# Design review of a minibinder against a HicB family antitoxin

A glutamate on one strand of the target stood out at this site, meeting both a tyrosine and an arginine of the starting 94-residue helical minibinder. The target was the type II toxin-antitoxin system HicB family antitoxin from a Flavobacteriales bacterium, and the site ran from its strands to a helix whose hydrophobic face was bordered by acidic residues. All structures and binding effects here were model predictions, not experimental findings.

Target sequence: MKLTALIEKSEDGWFVGQLEEFPEVLSQGKTLSEVKSNLLDALSVLVDANRESVAFNNKGKTVIREQLEVV

Starting binder: SERLRLPRVILRNHRAARYLVRTRGVNSEAEVAAYTNLFNELLIVAEKAGARDRVEGLLERALEVVANSEALEEVLEELVEVGEEIVEEQEAAE

A model of the two together, with the target as the first chain:
Amino acid sequence: MKLTALIEKSEDGWFVGQLEEFPEVLSQGKTLSEVKSNLLDALSVLVDANRESVAFNNKGKTVIREQLEVV
Amino acid sequence: SERLRLPRVILRNHRAARYLVRTRGVNSEAEVAAYTNLFNELLIVAEKAGARDRVEGLLERALEVVANSEALEEVLEELVEVGEEIVEEQEAAE
Repeated sequence: MKLTALIEKSEDGWFVGQLEEFPEVLSQGKTLSEVKSNLLDALSVLVDANRESVAFNNKGKTVIREQLEVV
Repeated sequence: SERLRLPRVILRNHRAARYLVRTRGVNSEAEVAAYTNLFNELLIVAEKAGARDRVEGLLERALEVVANSEALEEVLEELVEVGEEIVEEQEAAE
């Protein structure tokens, strides 16, 4: 699965980006390459935080854990 | 340790969000929910590092000012400084 970044250059010369698939994932950078890297970093950090939140909310509960691959 | 740099990720996200609100008038409720999860993760990480009390007050203030984008940015800037100090102390102690 591939993600799409929507990126624009601000009047100050910075790049501002947002993911289409995860609209809460935003970032900025001095270059196009940097803002793309920062968006992926922000997504990774958000996913990890969500995993921890869900794990905490289900602590002590009997659950089945299954991994899924996106095709 | 690496998660103690979470405030920098949050700050970049918030600055980008402020830019889009200013220029396009967009509003994102998903942004608020993402902040809550990230703040909780930072508190957990700081607790594991023995530094909970160094971030707890700033995180409480961040939640108090979450609707004021300028005030929230200032709090996030302070969180970045604190998080980097904790990381530097951990690296020096190894």

Each mutant was made from and compared with the reference, the best design up to that point, initially the starting binder. Edits always name binder residues.

1. R12Q+Y19W replaced an arginine that formed a salt bridge with target D41 and a tyrosine that hydrogen-bonded to target E8 while resting against S10 and V16. Predicted affinity was greatly diminished versus the reference. The mutant could not be placed reliably, perhaps because both polar links were disrupted, though neither edit could be blamed alone.

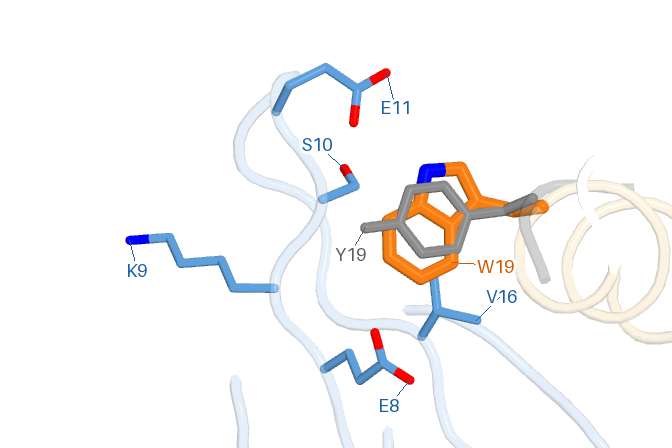
Y19W near target E8, S10 and V16, with the old side chain gray, the new one orange and target residues blue. Each close-up shows one of several predicted models, with close polar atoms joined by dashes; the discussion ignores those that don't recur across predictions.

2. V9A+A34K changed a valine lying against target A42 and V45 and an alanine that grazed target E24 and L46. This was probably a far worse binder, according to the prediction. No dependable binding mode emerged; lost hydrophobic contact or crowding by the lysine could have been responsible.

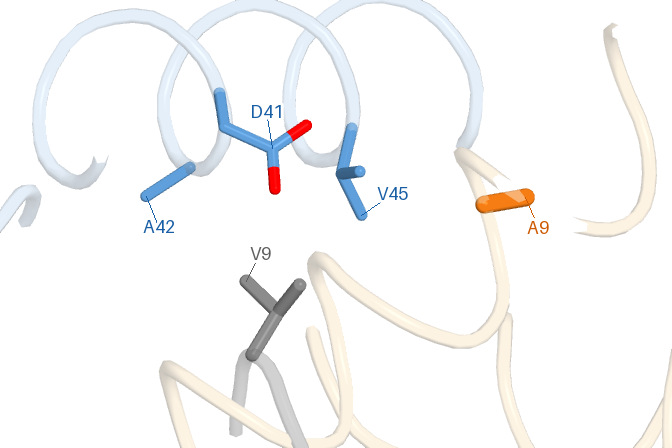
V9A, laid onto the reference pose, beside target D41, A42 and V45.

3. Y19D+A30P altered the tyrosine bonded to target E8 and an alanine just within reach of target E24. The mutant was predicted to bind far less strongly than the reference, and its position was uncertain. Aspartate might have repelled target E8, while proline could have disturbed the binder's second helix.

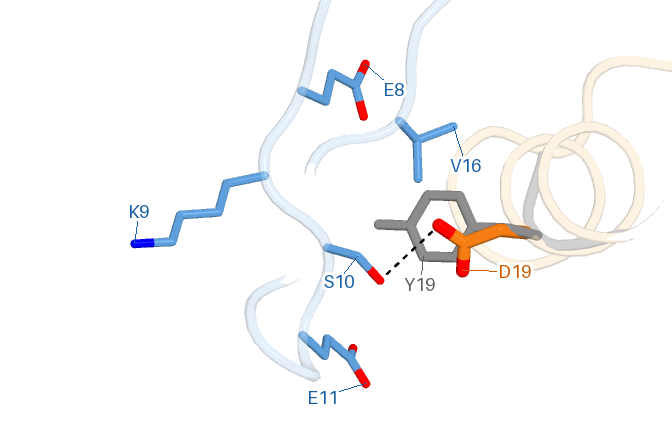
Y19D beside target E8, S10 and V16.

4. Y19F+N37F removed the hydroxyl bonded to target E8 and the amide bonded to target N50. In the model, the pair appeared to compromise binding severely. No trustworthy complex resulted, suggesting that aromatic packing could not make up for losing both hydrogen bonds.

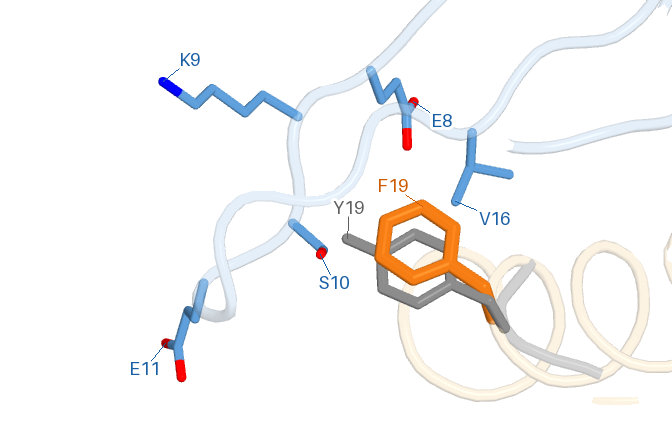
Y19F with target E8, S10 and V16.

5. A16L+A17F enlarged two alanines, the first set against target L26 and S27, the second only brushing L26. Under these edits, computed affinity went down sharply. The binder found no convincing placement, plausibly because the added bulk held its first helix away from the target strand.

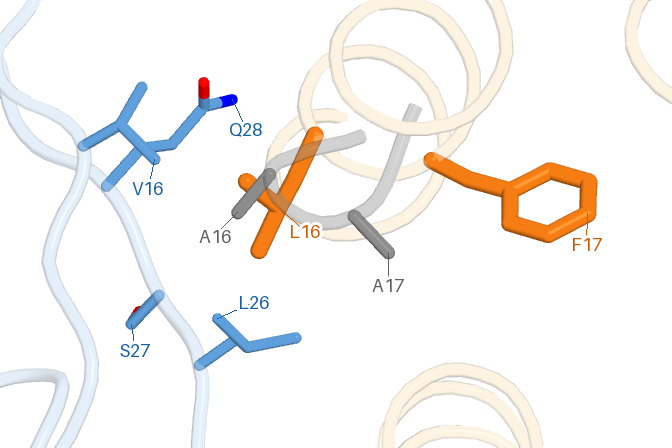
A16L+A17F facing target V16, L26, S27 and Q28.

6. R12Y+E31K replaced the arginine contacting target Q28, N38 and D41 and a glutamate at the fringe of target E24. Predicted affinity was much diminished, and the pose was unresolved. Any attraction between the new lysine and target E24 apparently fell short, with the lost arginine salt bridge one possible cause.

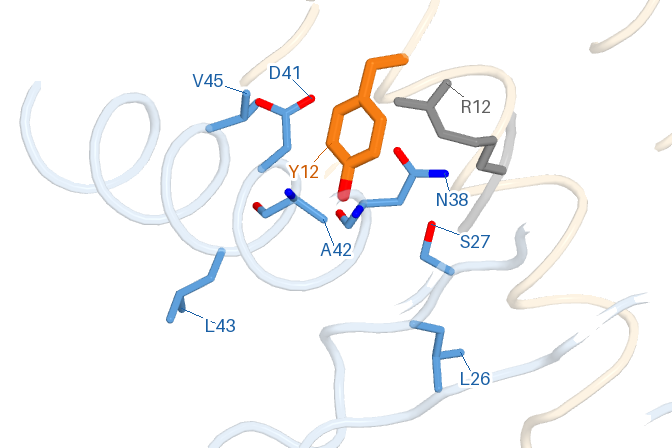
R12Y, laid onto the reference pose, near target S27, N38 and D41.

7. Y19F+R24M edited both partners of target E8, the hydrogen-bonding tyrosine and the salt-bridging arginine. The model marked this as probably a much weaker binder. It gave no reliable arrangement, possibly because two nonpolar side chains left the target's carboxylate without a partner.

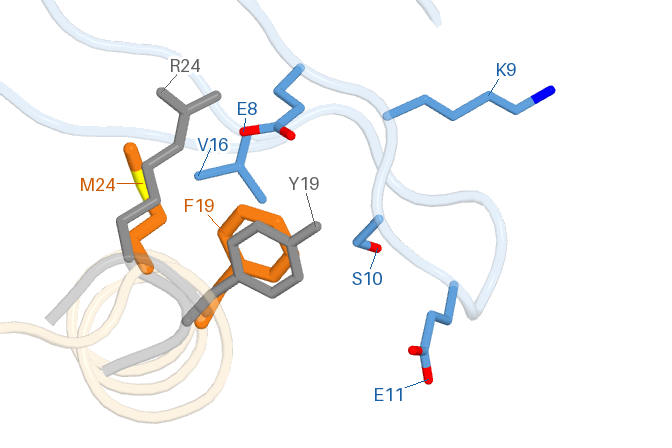
Y19F+R24M around target E8, S10 and V16.

8. R15A+A16I shortened an arginine resting on target Q28 and enlarged the alanine against target L26 and S27. The mutant was expected to bind much less strongly than the reference. Its pose was indeterminate; as in mutant 5, crowding at binder position 16 was plausible but not isolated.

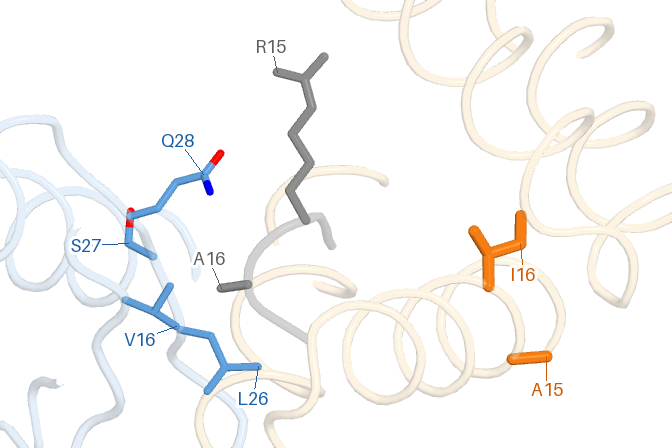
R15A+A16I, laid onto the reference pose, by target L26, S27 and Q28.

9. Y19Q+R24F exchanged the two residues bonded to target E8 for an amide and an aromatic ring. The pair appeared to compromise predicted binding badly. No clear docking geometry emerged. Glutamine probably could not cover target S10 and V16 as tyrosine had, and phenylalanine offered no charge.

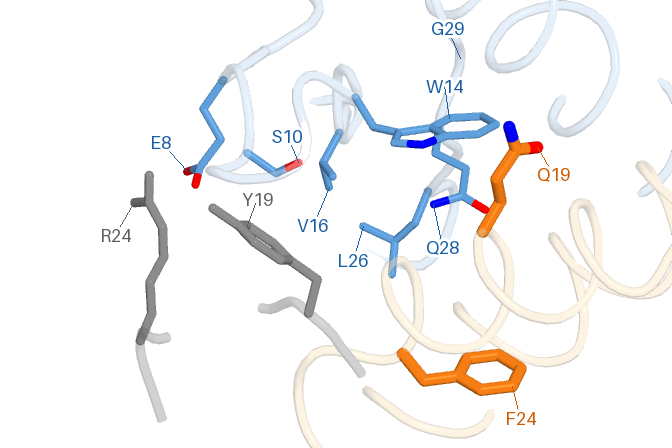
Y19Q+R24F, laid onto the reference pose, near target E8, S10 and V16.

10. E41L+I86L changed a glutamate lying against target A49 and close to the like-charged E52, plus an isoleucine with no stable target contact. Under these edits, predicted affinity went up, and the mutant became the reference. Binder L41 lay against target D48 and A49, binder N37 and L38 gained contact with target A49, and binder I44 reached target E52. Trading repulsion for hydrophobic packing was the likely reason, although I86L was not tested separately.

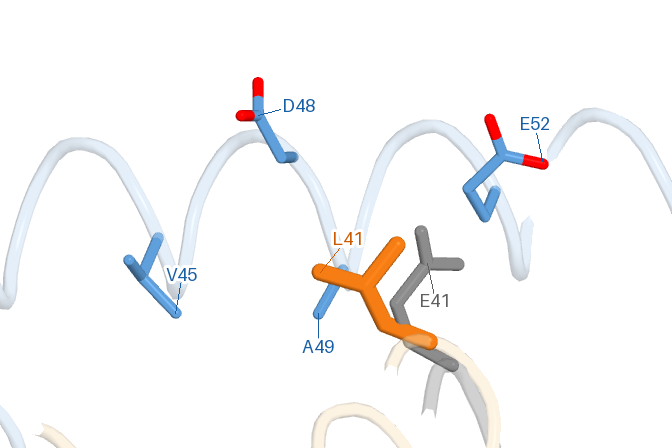
E41L beside target D48, A49 and E52.

11. P7L replaced a proline in the first helix that made no lasting target contact. Computed affinity was greatly improved, making this the new reference. The leucine made no steady contact either, but the pose shifted. Binder R5 gained a salt bridge to target D41, which binder V9 also now touched, while the links from binder R3 to target D48 and from binder N37 to target A49 and N50 disappeared. Removing proline probably allowed a more regular helix that seated better.

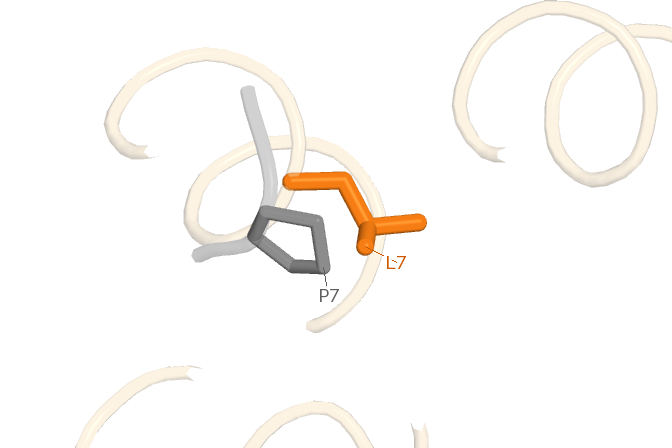
P7L, with no target residue close enough to be drawn.

12. L41Y enlarged the leucine that by then nestled against target L46, A49 and N50. This was probably a far poorer binder in the model. The tyrosine lay against target D48, A49 and E52 instead. Binder R12 traded its hydrogen bond to target N38 for a salt bridge to D41, and binder A34 and I44 lost target P23 and A49, respectively. The ring seemed too large for the leucine's seat.

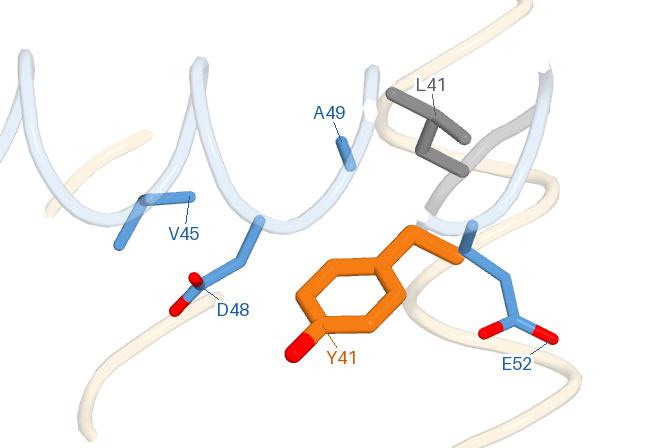
L41Y near target D48, A49 and E52, with the old binder laid onto the new pose.

13. N13S+H14V changed an asparagine hydrogen-bonded to the backbone of target L26 and a histidine without persistent target contact. The mutant was predicted to bind more strongly and became the reference. The serine only skimmed target L26 and the valine made no regular contact, so the contacts did not explain the gain.

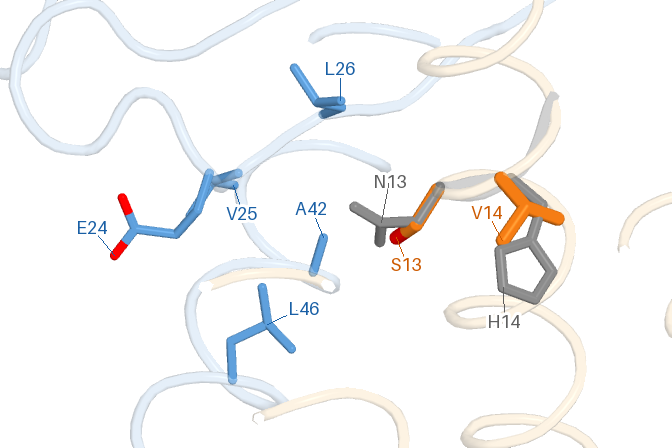
N13S+H14V near target E24, V25 and L26.

14. V9W+L38K replaced the valine against target D41, A42 and V45 and a leucine against target E24. The pair appeared to compromise modelled binding heavily. Tryptophan kept target A42 and V45 but lost D41, and lysine bonded to the backbone of target E24. Binder R5, R12 and L41 each lost an interaction, suggesting that the bulky ring, the new charge or both had unsettled the fit.

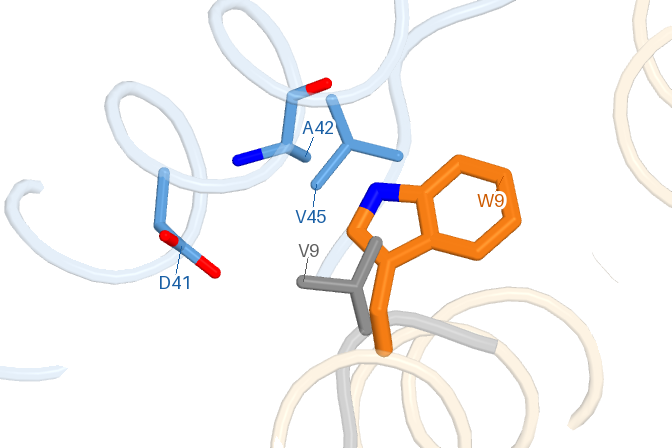
V9W against target D41, A42 and V45.

15. L6M+L20I edited one leucine on target V45 and another on target V16 and L26. Predicted affinity held steady, and the reference stayed. Methionine scarcely reached target V45 and isoleucine kept only target V16, so modest packing losses seemed tolerable here.

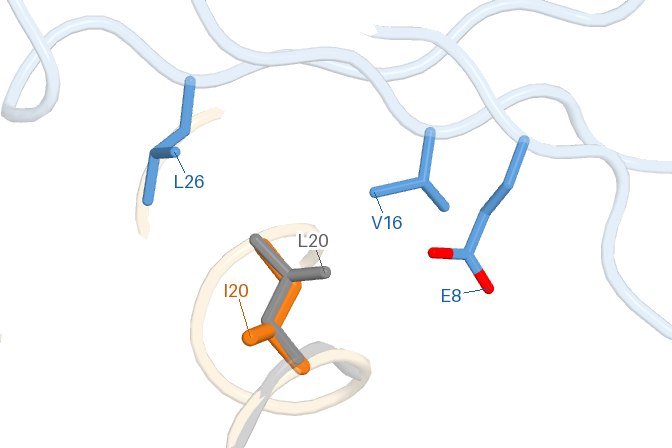
L20I beside target E8, V16 and L26.

16. R12K+R22E changed an arginine hydrogen-bonded to target N38 and another that grazed target E11. Computed affinity was retained, and the edits were not carried forward. Lysine still touched target N38 without the hydrogen bond, glutamate made no steady contact, and binder V9 lost target D41. A long, positive side chain apparently sufficed at binder position 12.

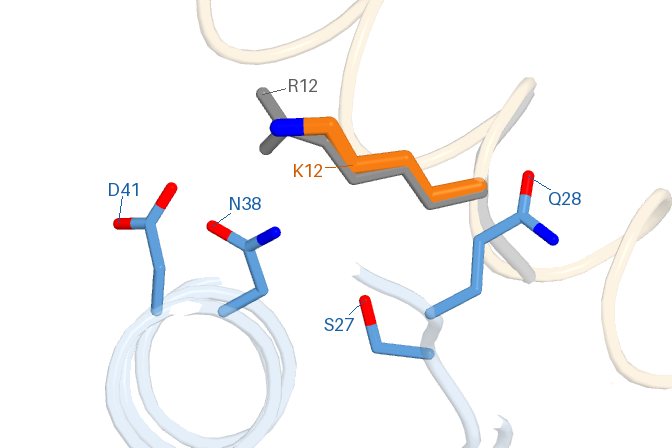
R12K near target Q28, N38 and D41.

17. R5W replaced the arginine that formed a salt bridge with target D41 and a hydrogen bond with target S44. This was probably a neutral change by prediction, and it was not kept. Tryptophan hydrogen-bonded to target D41 and lay against D41 and V45, which may have offset the lost interactions.

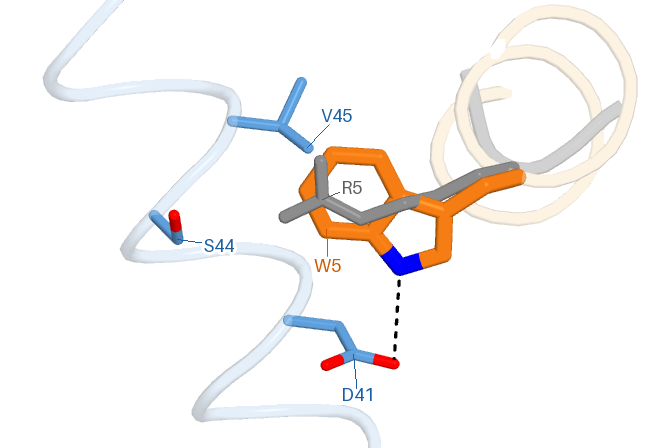
R5W with target D41, S44 and V45.

18. T23N+I44V altered a threonine in marginal contact with target E8 and an isoleucine against target A49 and S53. The mutant was expected to bind about as strongly as the reference, which remained in place. Asparagine made no stable contact and valine kept only target A49, suggesting that the outermost contacts contributed little.

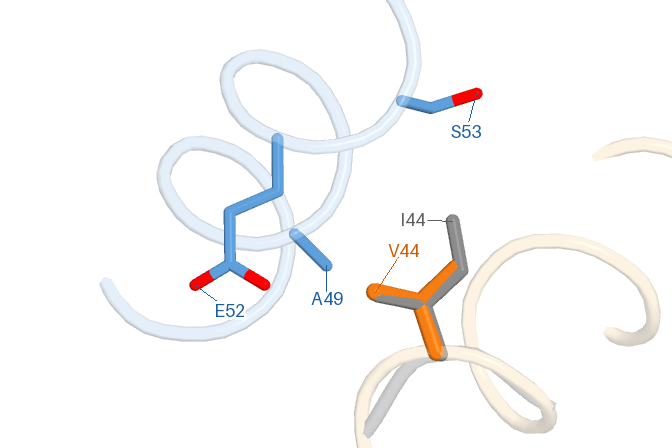
I44V beside target A49, E52 and S53.

19. R24N replaced the arginine salt-bridged to target E8. In the model the edit appeared neutral, and it was not adopted. Asparagine had no lasting target contact, so the bridge seemed dispensable in this reference, perhaps because binder Y19 still partnered the glutamate.

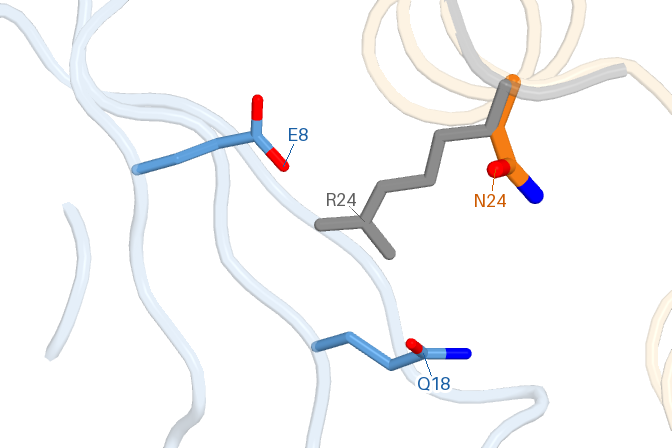
R24N near target E8 and Q18.

The best design overall was mutant 13, which carried P7L+N13S+H14V+E41L+I86L. It was predicted to bind far better than the starting design, with a confidently modelled interface.

Final binder: SERLRLLRVILRSVRAARYLVRTRGVNSEAEVAAYTNLFNLLLIVAEKAGARDRVEGLLERALEVVANSEALEEVLEELVEVGEELVEEQEAAE

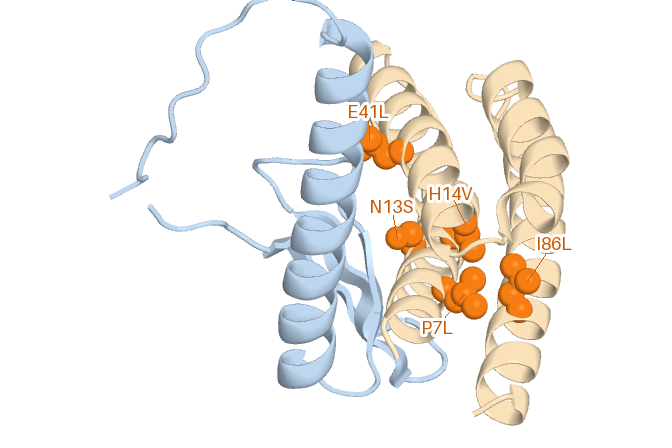
The final complex, with the target pale blue, the binder pale orange and side chains that differ from the start as orange spheres.

The predictions favored a first helix free of proline at binder position 7, the only gain traced to a single edit, and medium-sized hydrophobic side chains facing the target helix. Binder V9 covered target A42 and V45, and binder L41 covered target L46, A49 and N50. At binder position 41, leucine fared much better than tyrosine, and its replacement of glutamate near the target's acidic residues accompanied a gain. Serine and valine at binder positions 13 and 14 were favored together, for reasons that remained unclear.

Along the target strands, the predictions favored keeping a small binder A16 against target L26 and S27, and binder Y19 bonded to target E8. They also favored arginine or lysine at binder position 12, near target N38. These preferences rested on paired edits, most made in the starting design, which may have been easily disrupted. Binder positions 5, 6, 20, 22, 23, 24 and 44 tolerated the substitutions tried in the final design. The changes to avoid, on this predicted evidence, were added bulk at binder positions 9, 16 and 41 and loss of the tyrosine at 19, with caution also warranted over alanine at 9 and lysine at 34 or 38.